# Mutating a nanobody against an RloB domain-containing protein

The target was an RloB domain-containing protein from Pseudomonadota.

Target sequence: MRRPQRRRIPQRRRLFVGCEGESERGYGAFLTRLIEDQQLAVHLDLVVLQPGGGDPCGIVELAARRIAQKQKSRGEPYDRKIVLLDADRLGAVPERDQRLFQLSRRENIHLVWQRPCHEATLLHHIDGCERLDPQSTAGALRELRRRWNDYQKGMSANRLAERLDLDAVHRAAAVEQDLAVFLTEIGLVR

Starting nanobody, numbered sequentially: QVQLQESGGGLVQAGGSLRLSCAASERIFSAQIMGWFRQGPGKEREFAAAIYSFLDITYYADSVKGRFTISRDNDKNTVYLQMNSLKPDDTAVYYCAAAFISSSRRGLSPSGFSYWGQGTQVTVSS

Co-folded model of the target and the binder:
């Protein structure tokens, strides 16, 4: 008579990753693919912060509420809390900017600022583009599409992996300091 | 009003130690990253050390790694730079800096920081 074997699930560090939209979620899913390839004991809980397109303070407030809800329902805290944000709306309401930084510090949320937007961060993954400094979202998209002509917002992890790899992630980390902090906490960057 | 204020600079013999302090306003201390930069005679301002409020994660320039230690005291809204094994080449004005947005396209460079102290002189005699 054989005894049923209890399935063992490796204990993984769970990270909250707040995504402003589908593009950041796709990037997070691409990072998950790299995490699995490197056999890192990390799980990214990718959460799209809806409604998208709010100001940075509103996005961080929503992230804090979602973190609290998920920690309560699961009965355990996240090991790390990360939110990816576009910087192009920062500065419009200074009072709310101050509030968001105080909130992120109080809740121990790391903010990954994408300046001016996510496409600029992706651009820095491309060899030879590390020093490009697009000043607008439209400029960032134009520079990105010149090198990646079929790029679309919200690309899946599989589509991102056709162009990006671990070396690209290391390249971006060299010039994207907030991203580098996040990638180091995952274990993809030393 | 003073938002960042350095102290602790001075004259020290080679091989000696100094500790720099940077007192920050409560608002500026909420910044994601604080750090130290230095500017030697006739040189450009360069990165020395930084600390993220997130988990007190630290970064160092290669030229100071192993000799300098950055730390925070959250109760005093203060960042420290402990400088050991000082060399004449460490002679510089040391600046405290802070950034709410730390996504610099050039890593940890002066252009990535928006708030600066007045600087404190460190002179290392041979």
């Amino acid at each position: 008579m054989r005894r049923p074997q209890r399935r063992r699930i490796p204990q993984r560090r769970r990270l909250f990753v707040g995504c402003e939209g589908e593009s950041e979620r796709g990037y997070g899913a691409f990072l998950t693919r790299l995490i699995e390839d490197q056999q890192l004991a990390v799980h990214l809980d990718l959460v799209v912060l809806q409604p998208g397109g709010g100001d940075p303070c509103g996005i961080v407030e929503l992230a804090a509420r979602r973190i609290a809800q998920k920690q309560k329902s699961r009965g355990e805290p996240y090991d790390r809390k990360i939110v990816l944000l576009d910087a192009d709306r920062l500065g419009a309401v200074p009072e709310r900017d101050q509030r968001l930084f105080q909130l992120s510090r109080r809740e121990n949320i790391h903010l990954v600022w994408q300046r001016p937007c996510h496409e600029a961060t992706l651009l820095h993954h491309i060899d030879g583009c590390e020093r490009l400094d697009p000043q607008s979202t439209a400029g960032a998209l134009r520079e990105l599409r010149r090198r990646w002509n079929d790029y679309q917002k919200g690309m899946s992890a599989n589509r991102l992996a056709e162009r990006l790899d671990l070396d690209a992630v290391h390249r971006a980390a060299a010039v994207e300091q907030d991203l580098a902090v996040f990638l180091t906490e995952i274990g993809l960057v030393r | 009003q003073v938002q960042l204020q350095e102290s602790g600079g001075g004259l020290v013999q080679a091989g000696g130690s100094l500790r720099l302090s940077c007192a920050a306003s409560e608002r500026i201390f909420s910044a994601q990253i604080m750090g130290w930069f230095r500017q030697g005679p006739g040189k450009e301002r360069e990165f020395a050390a930084a600390i993220y409020s997130f988990l007190d994660i630290t970064y160092y320039a290669d030229s100071v790694k192993g000799r300098f230690t950055i730390s925070r005291d959250n109760d005093k809204n203060t960042v420290y730079l402990q400088m050991n094994s000082l060399k004449p080449d460490d002679t510089a004005v040391y600046y405290c800096a802070a950034a709410f947005i730390s996504s610099s396209r050039r890593g940890l460079s002066p252009s990535g920081f928006s708030y600066w102290g007045q600087g404190t002189q460190v002179t290392v005699s041979s």

All structures, and all verdicts on whether a mutation helped or hurt binding, were computed rather than measured.

## F100Y/S103E

The CDR3 mutant F100Y/S103E ranked far worse than the starting nanobody. Binder F100 had rested against target F101, while S103 only grazed target R115 and Q177. The mutant could not be placed reliably, leaving it unclear whether the added hydroxyl or the new charge was responsible.

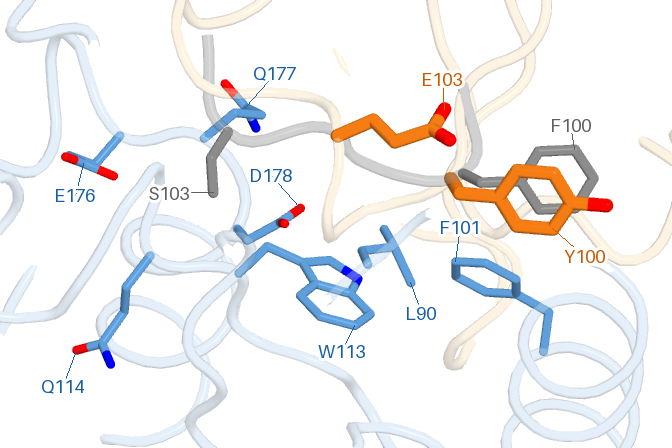
S103E and F100Y laid onto the earlier pose near target F101, W113 and Q177, with old side chains gray, new ones orange and target residues blue. These views use one predicted model apiece and draw its polar contacts as dashes; the text goes by what most predictions agree on, which may be fewer bonds.

## Q32M/R105D

Q32M/R105D was predicted to be strongly deleterious and gave no trustworthy complex. In CDR1, binder Q32 had hydrogen-bonded to target D178 and the L111 backbone, which methionine could not reproduce. In CDR3, binder R105 had formed a salt bridge with target D133, so aspartate there may have turned attraction into repulsion.

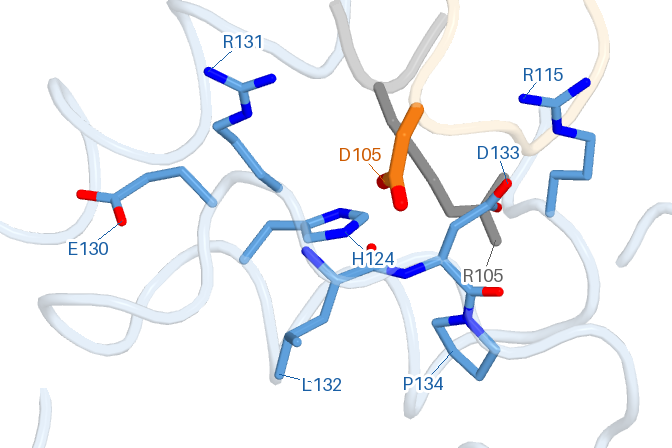
R105D laid onto the earlier pose, with target R115, H124 and D133.

## Y52L/I57Y/S102R

Y52L/I57Y/S102R ranked worse than the start. In CDR2, Y52 had touched target H110, Q177 and V181 and hydrogen-bonded to D178; leucine merely brushed V181. Binder Y57 gained a hydrogen bond to target E185, and R102 turned serine's hydrogen bond with D178 into a salt bridge. These gains apparently did not offset the losses, which included binder Y59's contact with V181.

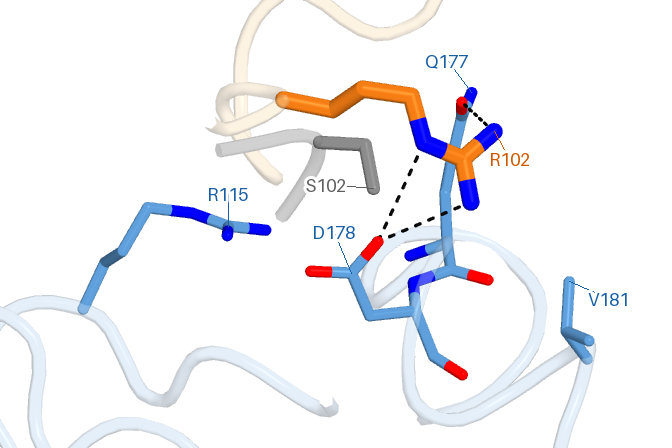
S102R with target R115, Q177, D178 and V181.

## Q32E/Y52R

The pair Q32E/Y52R was expected to hurt. Binder R52 formed a salt bridge with target D178 and retained contact with V181, but E32 lost glutamine's hydrogen bonds and only skimmed H110. Glutamate cannot donate those bonds and was plausibly unwelcome near the acidic D178.

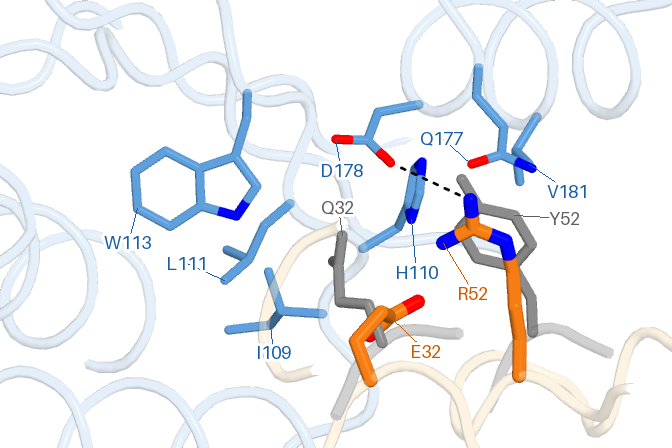
Y52R and Q32E with target H110, L111, D178 and V181.

## S102T/R105G

S102T/R105G ranked far below the start, with no dependable binding geometry. Threonine preserved the hydroxyl with which binder S102 had bonded to target D178. Glycine removed the whole arginine side chain that had lain along target R115 and paired with D133, making it the likelier cause.

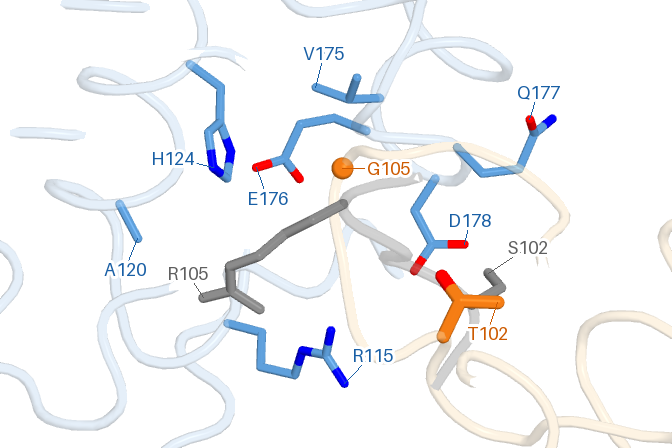
R105G and S102T laid onto the earlier pose, with target R115, H124 and D178.

## L55G/G107D

L55G/G107D was predicted to be beneficial and became the running best. Glycine gave up most of the CDR2 leucine's contact with target R80, and D107 in CDR3 made no lasting contact, so neither explained the gain directly. The loops may have settled differently: binder F54 reached target F182, S30 met target R105, and Q32 exchanged its hydrogen bond to D178 for one to H110.

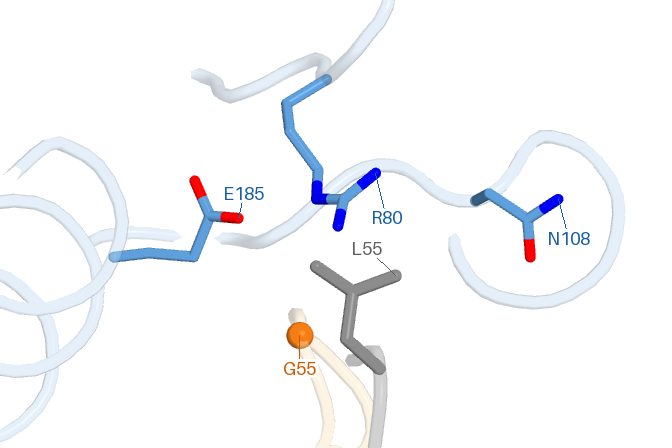
L55G with target R80, N108 and E185.

## Y52R/I57F

Against this new running best, Y52R/I57F ranked far worse. Binder R52 again paired with target D178 while giving up tyrosine's contacts with H110 and Q177, and F57 covered the same V181, T184 and E185 as isoleucine had. Binder Q32 switched hydrogen-bond partners and lost its packing against target L111, but the contacts did not account for so large a drop.

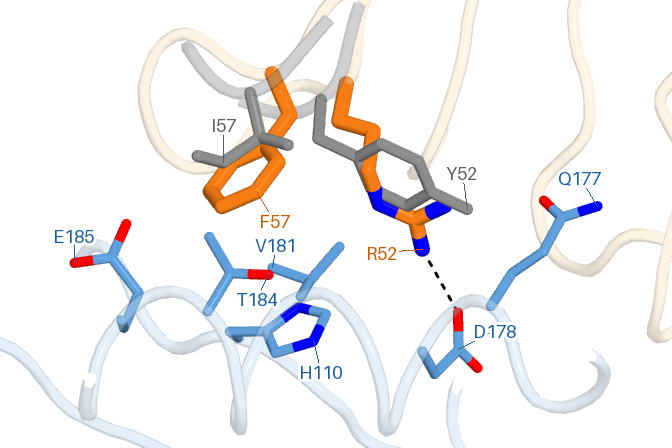
Y52R and I57F with target D178, V181, T184 and E185.

## F29N/F100Y/S102K

F29N/F100Y/S102K was expected to hurt badly, and its placement was uncertain. Binder F29 had leaned on target R105, F100 on target F101, and S102 had bonded to D178 and, through its backbone, R115. Making both phenylalanines more polar may have weakened the packing, or lysine may have been too long for serine's place.

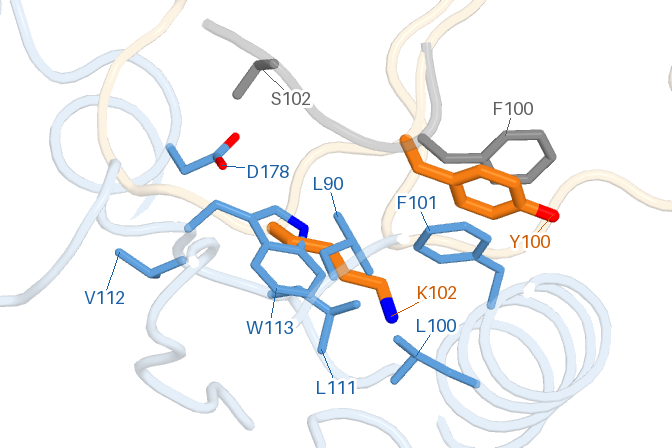
S102K and F100Y laid onto the earlier pose, with target F101, W113 and D178.

## S30D/Y52R/F54V

S30D/Y52R/F54V ranked better and replaced the running best. Binder S30 had simply touched target R105; aspartate formed a salt bridge with it and also met F101 and Q102 on the same helix. Binder R52 paired with target D178, and V54 traded phenylalanine's broad patch, including R80, I82 and F182, for a compact one at N108, I109 and H110. Binder Q32 now bonded to target W113.

Y52R had made the same salt bridge in mutants that ranked worse, so its value probably depended on the accompanying mutations.

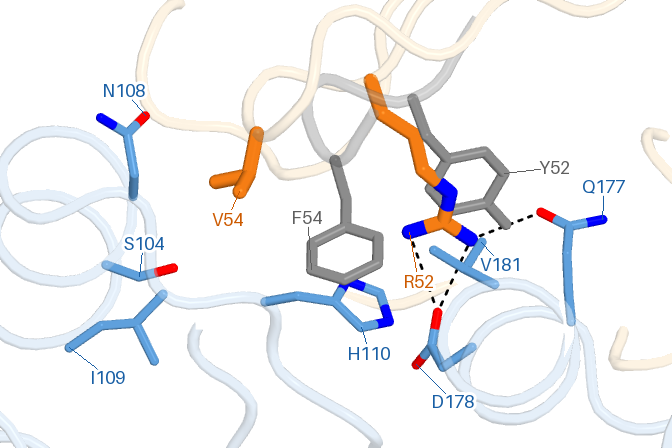
F54V and Y52R with target N108, I109, H110 and D178.

## F29E/V54G/R106Y

For F29E/V54G/R106Y the prediction was strongly deleterious, with no credible pose. Glutamate replaced the ring that had touched target R105, and glycine stripped away valine's contact with N108 through H110. Binder R106 had lain against target V175 and near the like-charged R131, but any relief from removing its charge did not rescue the combination.

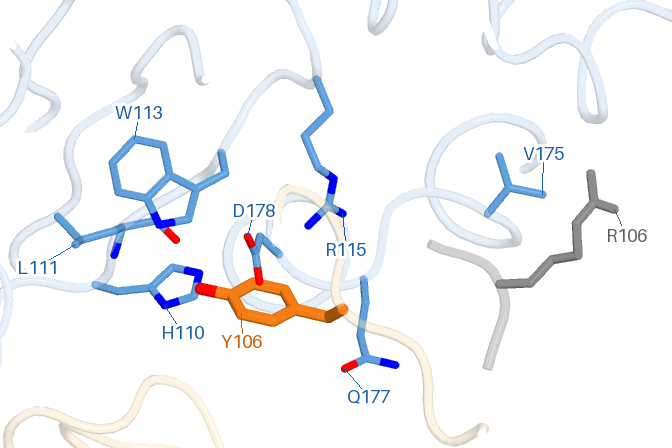
R106Y laid onto the earlier pose, with target R115, V175 and Q177.

## R52S/F100L/L108I

R52S/F100L/L108I fell far down the ranking, and its orientation on the target was unresolved. Serine could not maintain binder R52's salt bridge with target D178. Leucine removed the aromatic ring facing target F101, and isoleucine reshaped the CDR3 side chain touching Q177. Any of these could have contributed.

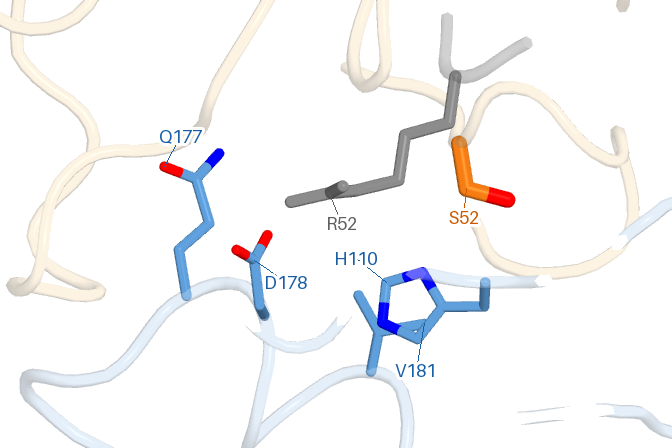
R52S with target H110, Q177, D178 and V181.

## D30S/R105P

D30S/R105P was predicted to be deleterious. Binder S30 still touched target F101 and Q102 but lost the salt bridge to target R105. Proline at binder position 105 touched only V175, giving up the D133 salt bridge and the backbone hydrogen bonds with E176 and Q177. Losing charge pairs at both sites plausibly explained the decline.

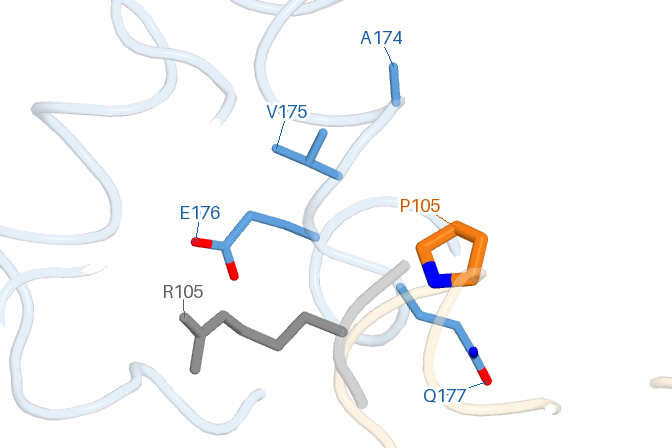
R105P with target A174, V175, E176 and Q177, the old binder laid onto the new pose.

## S53T/S102T

The conservative pair S53T/S102T was expected to help and became the running best. In CDR2, T53 touched target R105 as serine had, while T102 kept its backbone hydrogen bond to target R115. Binder R105 gained a hydrogen bond to the target's E130 backbone. The branched threonines may have steadied the loops, and the result suggested that glycine had been the main problem in S102T/R105G.

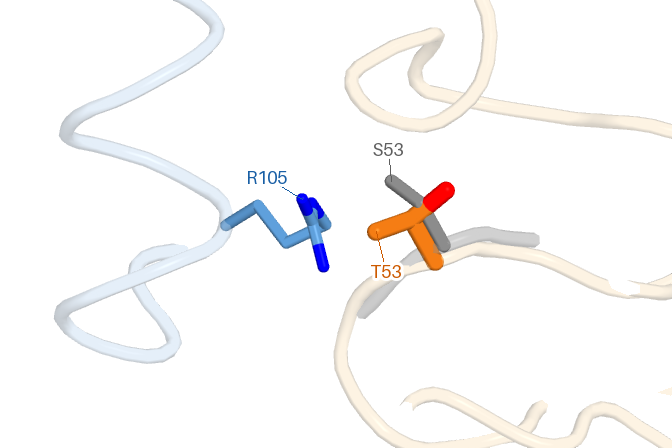
S53T beside target R105.

## T102Q/R106I

T102Q/R106I ranked far worse than the running best and yielded no convincing complex. Binder T102 and R106 had made backbone hydrogen bonds to target R115 and Q177, respectively. A longer side chain at 102 or a branched one at 106 might have disturbed the CDR3 shape behind those bonds.

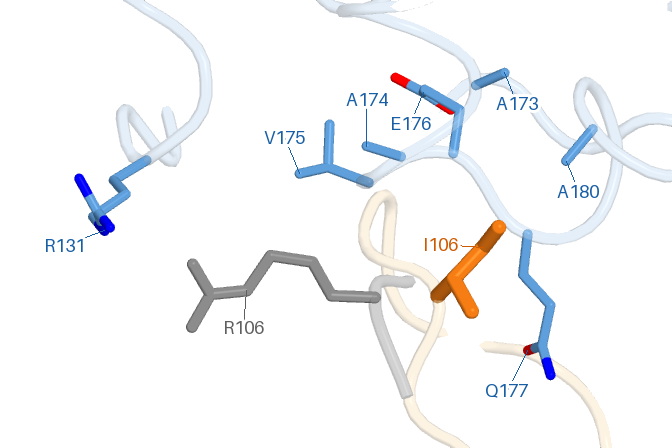
R106I with target R131, V175 and Q177.

## E26W/D30N/R106F

A large penalty was predicted for E26W/D30N/R106F, which had no well-defined pose. Binder E26 had made no persistent contact. Asparagine kept D30's shape but removed the charge paired with target R105, while phenylalanine replaced the arginine lying against target V175. Like the earlier replacements of binder R106, this one came with other mutations, so its own cost was unknown.

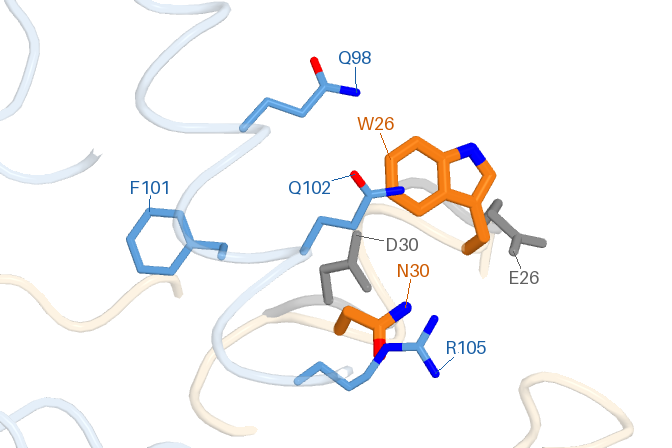
D30N and E26W laid onto the earlier pose, with target Q98, F101, Q102 and R105.

## V54G/I57L/I101F

V54G/I57L/I101F was judged strongly deleterious and could not be positioned with confidence. Glycine again removed the side chain facing target N108 through H110, and leucine altered the one touching V181. Binder I101 had nestled against target L90, W113 and R115, where phenylalanine may have been too bulky.

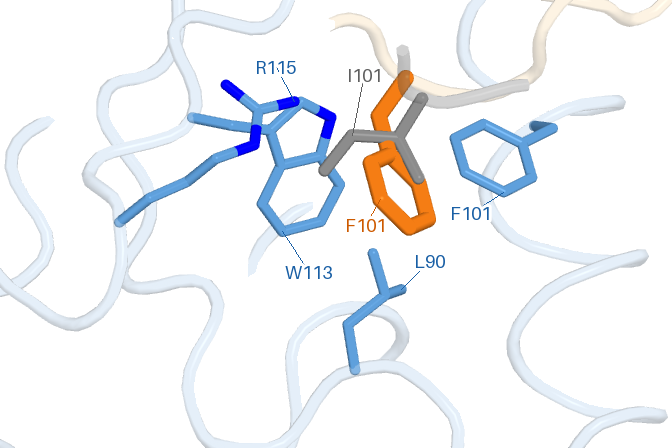
I101F with target L90, F101, W113 and R115.

## The final design and the target's preferences

The overall best combined L55G/G107D, S30D/Y52R/F54V and S53T/S102T. It ranked far better than the start, with a confidently predicted interface.

Final sequence: QVQLQESGGGLVQAGGSLRLSCAASERIFDAQIMGWFRQGPGKEREFAAAIRTVGDITYYADSVKGRFTISRDNDKNTVYLQMNSLKPDDTAVYYCAAAFITSSRRDLSPSGFSYWGQGTQVTVSS

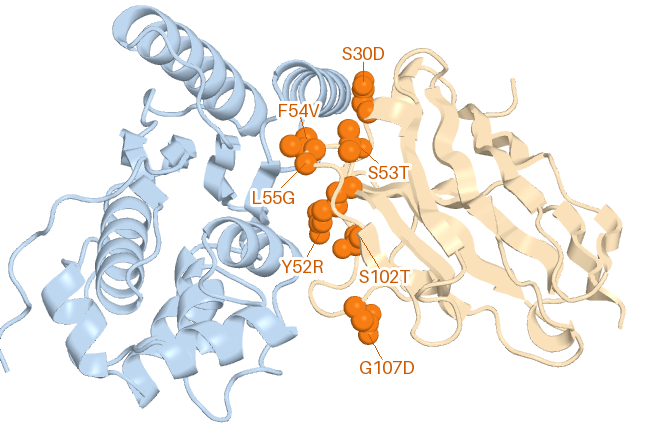
The final complex, with the target pale blue, the binder pale orange and side chains that differ from the start as orange spheres.

The predictions favored complementary charges: aspartate at binder position 30 for target R105, arginine at binder 105 for D133 and the nearby backbone, and, alongside D30 and V54, arginine at 52 for D178. Binder Q32 supplied a neutral hydrogen-bonding group for target W113.

The favored hydrophobic contacts were binder F100 against target F101, I101 against L90 and W113, V54 against N108 through H110, and I57 against V181. Small threonines suited binder position 53, beside target R105, and position 102, whose backbone bonded to R115.

The predictions argued against replacing binder Q32, F100, R105 or R106, putting glycine at 54, or placing long side chains at 102. Because every mutant combined mutations, these preferences remained inferences about individual positions.